# Mutating a minibinder against E. coli YhhL

The target is the uncharacterized protein YhhL from Escherichia coli.

Target sequence: MLINIGRLLMLCVWGFLILNLVHPFPRPLNIFVNVALIFTVLMHGMQLALLKSTLPKDGPQMTTAEKVRIFLFGVFELLAWQKKFKVKK

Starting binder: SPEKEAKVFAIDILMEVIKFEAGFQAFILKLAAEEAKKAVEKTFKKNGKESKIEAAKKAIDKALEIGIPIMEKLTEEAIENLEELKQYLLN

Co-folded model of the target and the binder:
């Protein structure tokens, strides 16, 4: 339940950032929000790349759907992934 | 081994990226809430719902008061799990 709240709040973040692209806020806010969008994309991209680098090379590969979810939801999807794949043996 | 060292390094960087982004996300949500309150005031005045403006603003503030600590807790859980993985690889 709590992870879905994190996912929802992340969608609110994306909605706010994307809204500025469609209907730009007045300066200087629109510039700040554009920079924030670029930063968010970079941070989530880095999270995805770093997570991939921790996976075994001979293990299962991440599906496209899993990659999209991690990019979209960042740490909240990482936590969901962690709970799903708890250490066994 | 070089592979274990690379994974430990990636985990360390991932933890720092997550910590930094958590604060940034909270700041963006606070900005979004302020803009949402402005939009509420403008829309409700235009639609004759002026008496409901303050309640709507309080609901937005309350959503952040509840939501941001939840996000911080989830972020801390993810970091703790990464630290455990790091210690497993080091041992």
């Amino acid at each position: 339940m709590l992870i879905n709240i994190g996912r929802l709040l992340m969608l609110c973040v994306w909605g706010f950032l994307i809204l500025n692209l469609v209907h730009p806020f007045p300066r200087p806010l629109n510039i700040f929000v554009n920079v924030a969008l670029i930063f968010t994309v970079l941070m989530h991209g880095m999270q995805l790349a770093l997570l991939k680098s921790t996976l075994p090379k001979d293990g299962p590969q991440m599906t496209t759907a899993e990659k999209v979810r991690i990019f979209l939801f960042g740490v909240f999807e990482l936590l969901a992934w962690q709970k799903k794949f708890k250490v066994k043996k | 081994s070089p592979e274990k060292e690379a994974k430990v390094f990636a985990i360390d960087i991932l933890m720092e990226v997550i910590k930094f982004e958590a604060g940034f996300q909270a700041f963006i949500l606070k900005l979004a809430a302020e803009e949402a309150k402005k939009a509420v005031e403008k829309t409700f005045k235009k639609n004759g719902k002026e008496s409901k403006i303050e309640a709507a603003k309080k609901a937005i503030d309350k959503a952040l008061e509840i939501g941001i600590p939840i996000m911080e807790k989830l972020t801390e859980e993810a970091i703790e799990n990464l630290e455990e993985l790091k210690q497993y690889l080091l041992n």

Nothing here is measured in a lab: structures and outcomes alike are computed predictions.

## The nonpolar patch around target Phe16

Mutant 1 has methionine in place of Phe27, phenylalanine in place of Ile28 and histidine in place of Ala78, and the model estimates greatly diminished binding. Originally, Phe27 rests on target Phe32, Ile28 on target Val13 and Phe16, and Ala78 on target Leu79. The mutant cannot be placed reliably, so there are no new contacts to interpret. The starting sequence remains the working design.

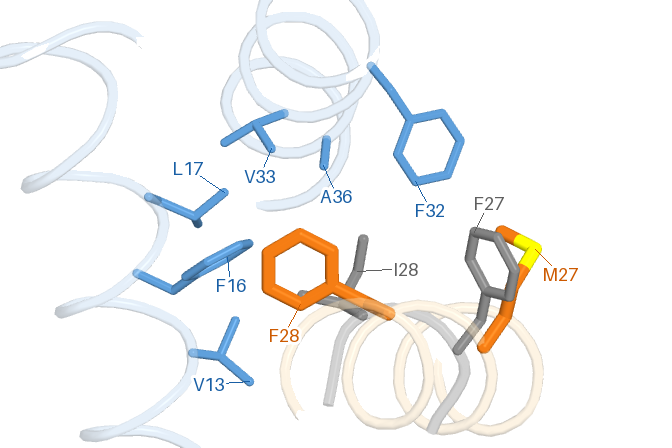
Binder Phe28 and Met27 near target Val13, Phe16 and Phe32, with old side chains gray, new ones orange and target residues blue. In every panel, a dashed line is a polar contact in that particular model; the text follows the consensus of the predictions, so the two can differ.

With tyrosine in place of Leu29, glutamate in place of Leu31 and tyrosine in place of Thr75, the binder is predicted to hold on far more loosely than the working design. Both tyrosines add contacts, but position 31 loses target Phe32 while staying against target Phe16 and Leu29. A carboxylate among those greasy side chains is plausibly costly, though the tyrosines could share the blame.

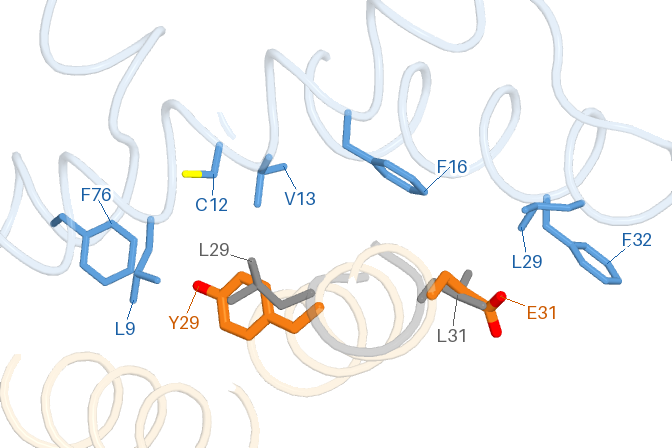
Binder Glu31 and Tyr29 near target Leu9, Val13, Phe16 and Phe32.

## The middle of helix 1

The mutant with isoleucine in place of Glu21 and leucine in place of Phe24 is indistinguishable from the working design in predicted binding. Glu21 hydrogen-bonds to target His44 and Gln47, whereas Ile21 simply lies against them. Leu24 keeps target Ala36 and Phe39 and adds Thr40. Nonpolar contact may be compensating for the lost hydrogen bonds. Ties like this are not carried forward.

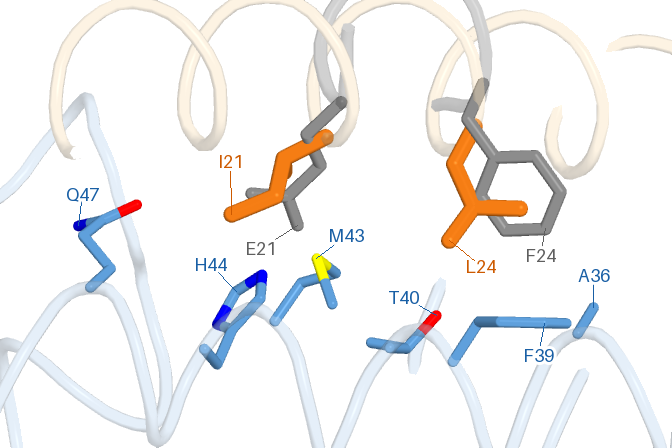
Binder Ile21 and Leu24 near target Phe39, Thr40, His44 and Gln47.

Next the binder gets methionine in place of Ala10, tyrosine in place of Ile13 and leucine in place of Gln25. The computed outcome is essentially no change. All three touch more of the target: Met10 settles on its Leu50 and Ser53, Tyr13 adds its Met46, and Leu25 its Val13 and Phe76. Losses elsewhere, including binder Phe20 against target Phe39, may cancel the gains.

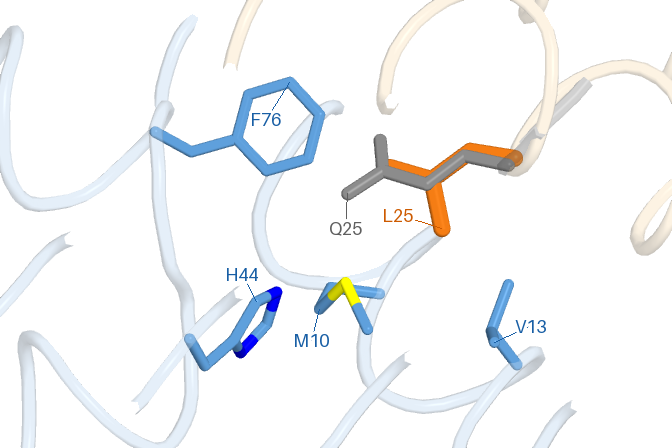
Leucine in place of binder Gln25, near target Met10, Val13 and Phe76.

## The flanks, near target Phe16 and Gln82

When the working design takes isoleucine in place of Leu31, valine in place of Glu35 and threonine in place of Asn81, predicted binding is sharply weakened. Positions 31 and 35 both lose target Leu29, and position 81 loses its hydrogen bond to target Gln82. All three replacements are beta-branched, which may limit their reach and suit a helix poorly.

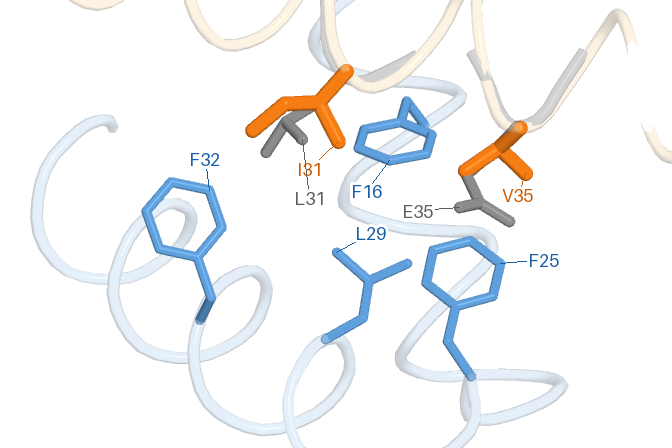
Binder Ile31 and Val35 near target Phe16, Leu29 and Phe32.

In the modelled complex, the mutant with valine in place of Ile18, alanine in place of Gln25 and threonine in place of Asn81 binds far less favorably than the working design. Val18 keeps target Val75 but loses Gln47, Ala25 falls short of target Met10, and Thr81 again lacks the hydrogen bond to target Gln82. The shorter side chains may leave the interface underfilled.

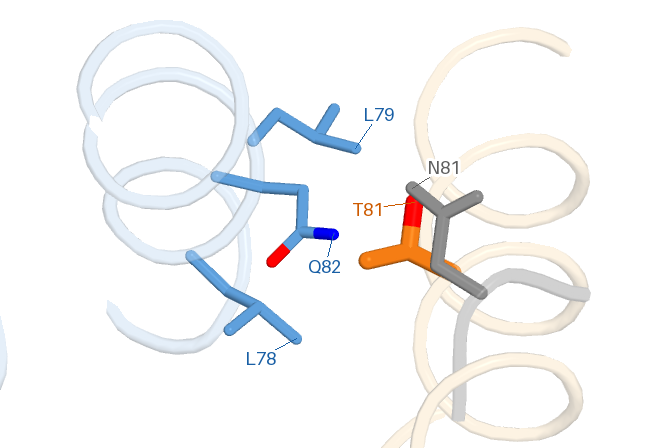
Threonine in place of binder Asn81, near target Leu78, Leu79 and Gln82.

The model estimates that lysine in place of Met15, leucine in place of Ile28 and glutamine in place of Glu35 together boost binding slightly. Position 28 keeps target Val13 and trades Phe16 for Ala36. Gln35 retains target Phe16 and Leu29, and position 15 has no lasting contact either way. A salt bridge also appears between binder Glu84 and target Lys86. No one mutation can be credited, and all three enter the working design.

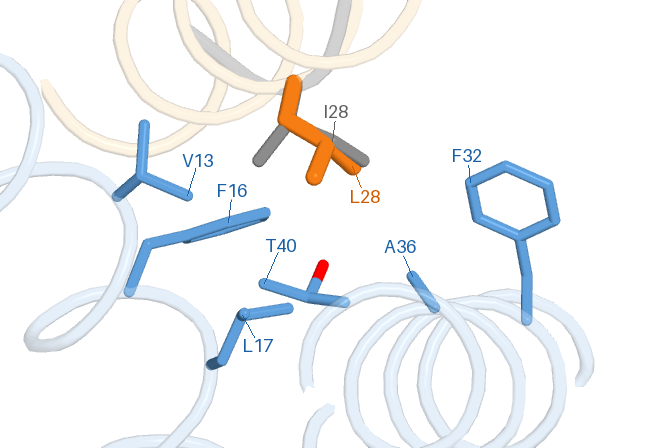
Leucine in place of binder Ile28, near target Val13, Phe16 and Ala36.

## Helix 2 against target Leu2 and Leu79

With valine in place of Ile70 and aspartate in place of Glu77, the binder is expected to hold on about as tightly as the working design. Val70 still meets target Leu2 and Ile5. Asp77 stays on target Leu79 but gives up the salt bridge to Lys83, suggesting that this ion pair is dispensable.

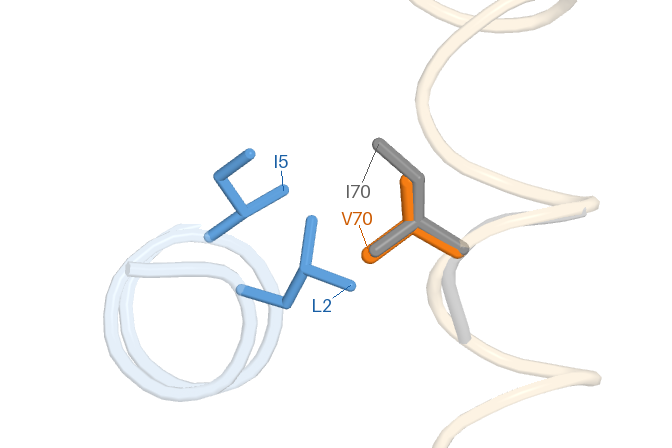
Valine in place of binder Ile70, beside target Leu2 and Ile5.

## Helix 1 along target Phe32 to Leu50

Set against the working design, the mutant with valine in place of Phe24, leucine in place of Gln25 and alanine in place of Phe27 shows comparable predicted binding. Val24 loses target Ala36, and Ala27 loses target Phe32. Leu25 exchanges a hydrogen bond to target His44 for contact with Val13 and Phe76, which may make up for the missing rings.

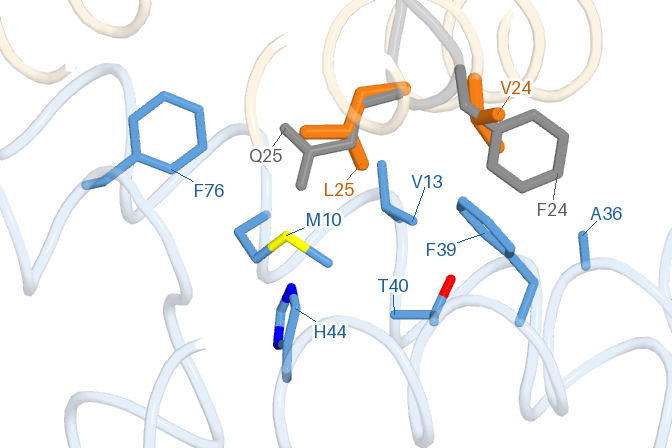
Binder Leu25 and Val24 near target Met10, Val13, Phe39 and Phe76.

Another mutant puts threonine in place of Lys4, leucine in place of Ile13 and proline in place of Gly23. The predicted result is no real change. Leu13 takes over the contact with target Leu50, and positions 4 and 23 have no steady partner before or after. Proline usually strains a helix, but no net cost shows here.

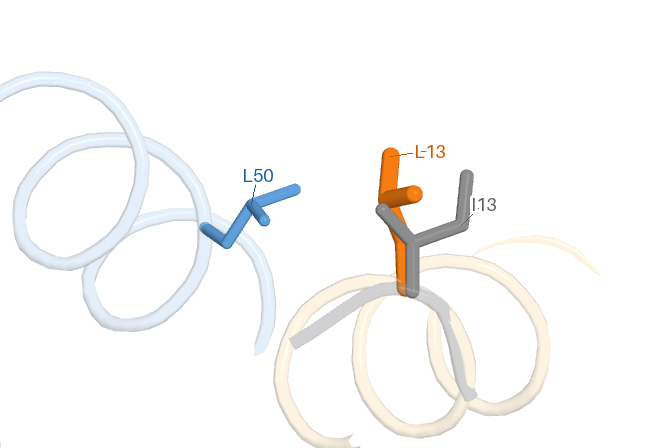
Leucine in place of binder Ile13, beside target Leu50.

Introducing leucine in place of Ile13, isoleucine in place of Val17 and aspartate in place of Asn81 leaves computed binding essentially unchanged. Leu13 keeps target Leu50, and the larger Ile17 adds target Met43. Asp81 replaces hydrogen bonds to target Gln82 and Lys86 with a salt bridge to Lys86, possibly an even trade.

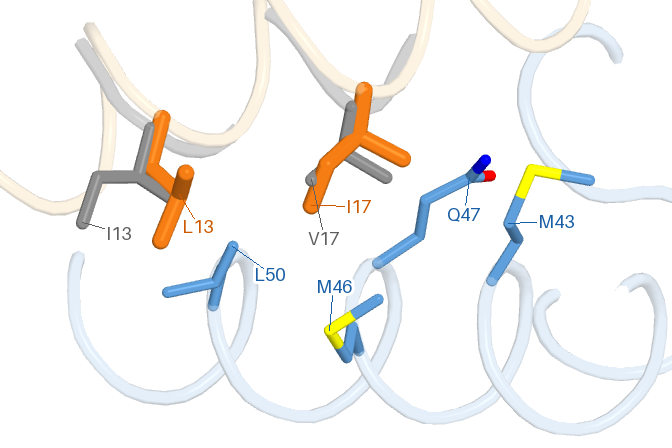
Binder Ile17 and Leu13 near target Met43, Met46, Gln47 and Leu50.

## Between target Gln47 and Val75

Modelled with methionine in place of Lys7, tryptophan in place of Ile18 and valine in place of Met71, the binder engages the target far less favorably. Met7 and Val71 keep their predecessors' partners, and Trp18 even adds target Leu78 and a hydrogen bond to Gln47. However, binder Glu21 leaves target Met43, and the backbone of binder Ala78 loses its hydrogen bond to target Gln82. The bulky indole may be disturbing the wider fit.

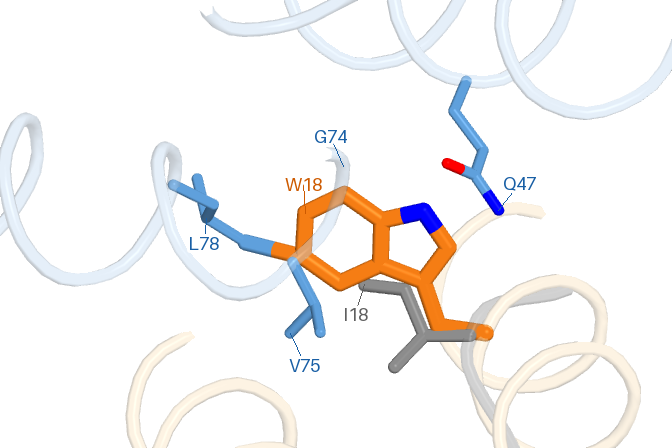
Tryptophan in place of binder Ile18, near target Gln47, Val75 and Leu78.

For lysine in place of Ile18, threonine in place of Gln25 and valine in place of Leu29, the model estimates a large drop in binding. Lys18 hydrogen-bonds to target Gln47 but brings a charge near target Val75 and Leu78. Thr25 now only grazes target Met10, and Val29 largely withdraws from target Leu9 and Val13. The charge and the looser packing could both contribute.

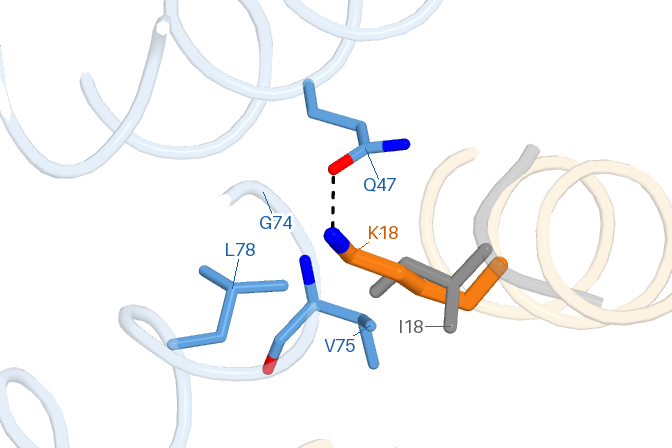
Lysine in place of binder Ile18, near target Gln47, Val75 and Leu78.

## Back at target Phe16

With isoleucine in place of Leu28 and glutamate in place of Gln35, the binder's predicted grip about matches the working design's. Both mutations restore starting residues. Ile28 returns from target Ala36 to Phe16, position 35 keeps its partners, and binder Glu84 loses its salt bridge to target Lys86. The earlier slight gain therefore cannot be pinned on Leu28 or Gln35, though both stay.

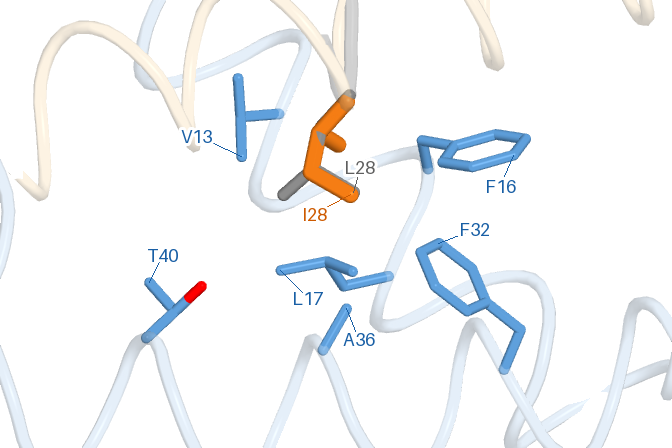
Isoleucine in place of binder Leu28, near target Val13, Phe16 and Ala36.

## Around target His44 and Phe39

The mutant with aspartate in place of Glu21 and tyrosine in place of Lys73 is superior to the working design in predicted binding. Though shorter, Asp21 keeps target Met43 and the hydrogen bonds to His44 and Gln47, while binder Gln25 gains a hydrogen bond to target Thr40. Tyr73 lies against target Leu2, which the lysine only brushed. A snugger polar center, better cover for that leucine, or both could explain it. Both mutations are kept.

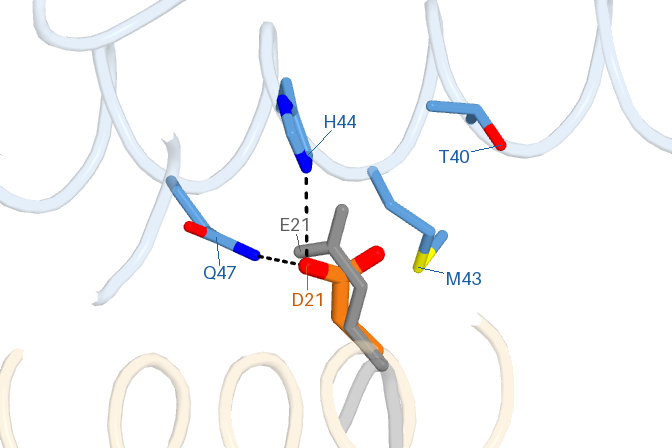
Aspartate in place of binder Glu21, near target Thr40, Met43, His44 and Gln47.

The binder now receives leucine in place of Ile13, isoleucine in place of Phe20 and proline in place of Gly23. The computed outcome is an improvement, and all three are carried forward. Leu13 keeps target Leu50, Ile20 mostly lets go of target Phe39, and Pro23 has no steady partner. Binder Phe24 gains target Phe32, perhaps through a small adjustment of the helix, but the contacts do not clearly explain the gain.

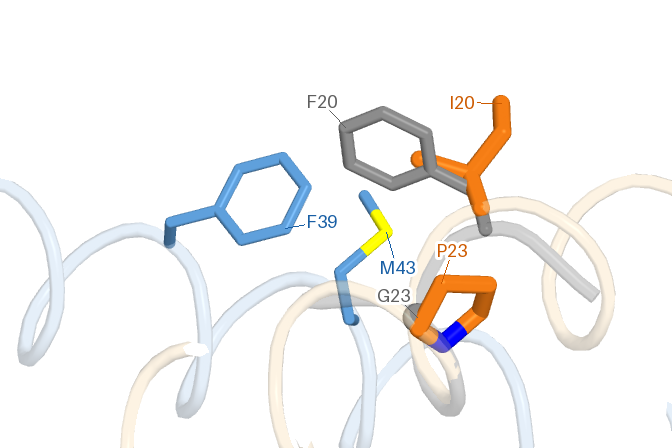
Binder Ile20 and Pro23, shown with target Phe39 and Met43.

## Away from the interface

When threonine goes in place of Lys4 and leucine in place of Lys49, predicted binding stays about the same. Neither position has a lasting target contact with either side chain, which probably explains why removing these charges matters so little.

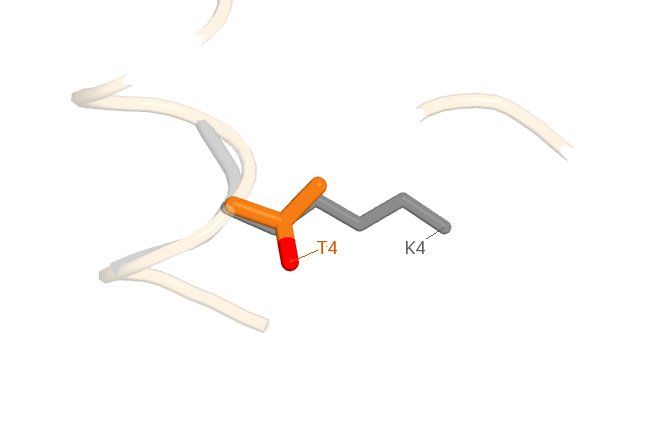
Threonine in place of binder Lys4, with no target residue close enough to draw.

## Facing target Phe16, Leu79 and Phe39

In the modelled complex, the mutant with tryptophan in place of Ala32 and asparagine in place of Ala78 binds far less favorably than the working design. The alanines sit against target Phe16 and Leu79, respectively. Trp32 adds target Cys12 and Leu19, and Asn78 hydrogen-bonds to target Gln82 and the Val75 backbone. Yet binder Leu31 loses target Leu29, and binder Gln35 loses target Phe16. The larger residues may be propping apart surfaces that fitted closely.

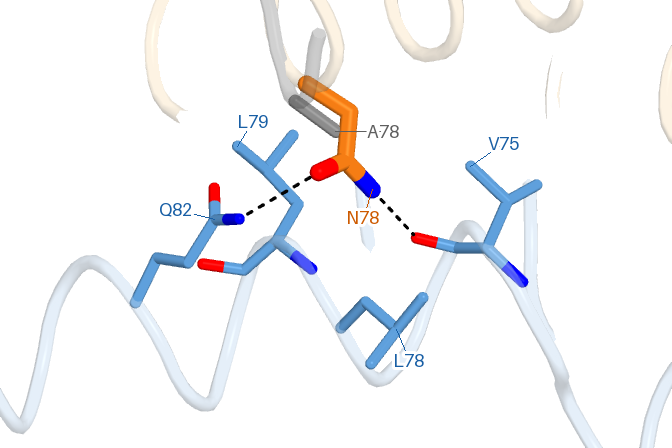
Asparagine in place of binder Ala78, near target Val75, Leu79 and Gln82.

By the model's estimate, phenylalanine in place of Ile20, glycine in place of Pro23 and isoleucine in place of Leu28 make no appreciable difference to binding. Phe20 regains target Phe39, and Ile28 trades target Val13 for Phe16 and Phe32, while binder Phe24 loses target Phe32. Ile20 and Pro23 thus seem inessential, at least alongside Ile28, despite arriving in a favorable mutant. The working design stands.

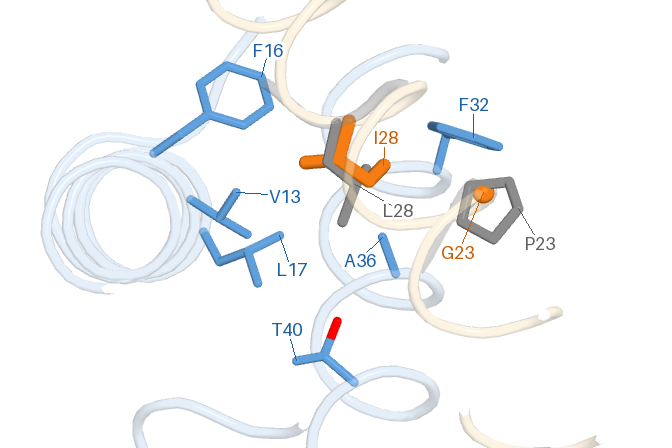
Binder Ile28 and Gly23, shown with target Val13, Phe16, Phe32 and Ala36.

## The whole interface

The best design carries Leu13, Lys15, Ile20, Asp21, Pro23, Leu28, Gln35 and Tyr73, and is predicted to bind far better than the start, with a confidently modelled interface.

Final binder: SPEKEAKVFAIDLLKEVIKIDAPFQAFLLKLAAEQAKKAVEKTFKKNGKESKIEAAKKAIDKALEIGIPIMEYLTEEAIENLEELKQYLLN

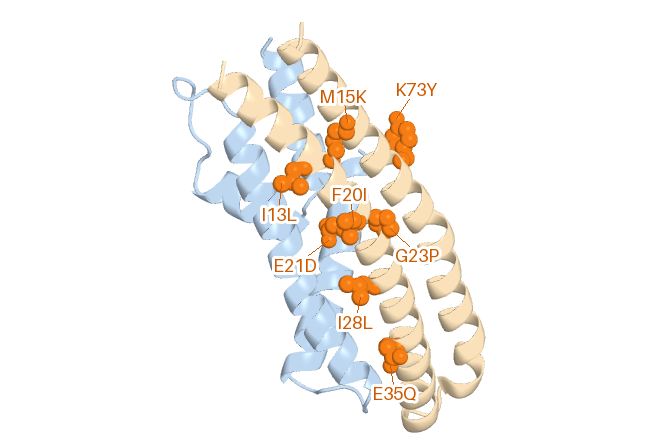
The final complex, with the target pale blue, the binder pale orange and side chains that differ from the start as orange spheres.

The predictions favor a mostly nonpolar two-helix face with a small polar center. Because every mutant combines mutations, preferences at single positions are inferences. On binder helix 1, medium-sized hydrophobic residues carry much of the contact: Leu13 and Leu14 on target Leu50, Ile18 on target Gln47 and Val75, Leu28 and Leu29 on target Val13, and Leu31 among target Phe16, Leu29 and Phe32. In the center, binder Asp21 hydrogen-bonds to target His44 and Gln47, and binder Gln25 to target Thr40, although mutants with isoleucine at 21 or leucine at 25 hold level.

On helix 2, the favored arrangement has binder Ile70, Tyr73 and Leu74 covering target Leu2, and binder Met71 and Leu74 on target Phe76. Binder position 81 suits asparagine or aspartate, which can make polar contacts with target Gln82 or Lys86.

The predictions argue against charge at binder positions 18 and 31, a size change at 18, short side chains at 25, threonine at 81, and enlarging the alanines at 32 and 78. Extra contacts from one large side chain are a poor guide, since they can come with losses elsewhere along the interface.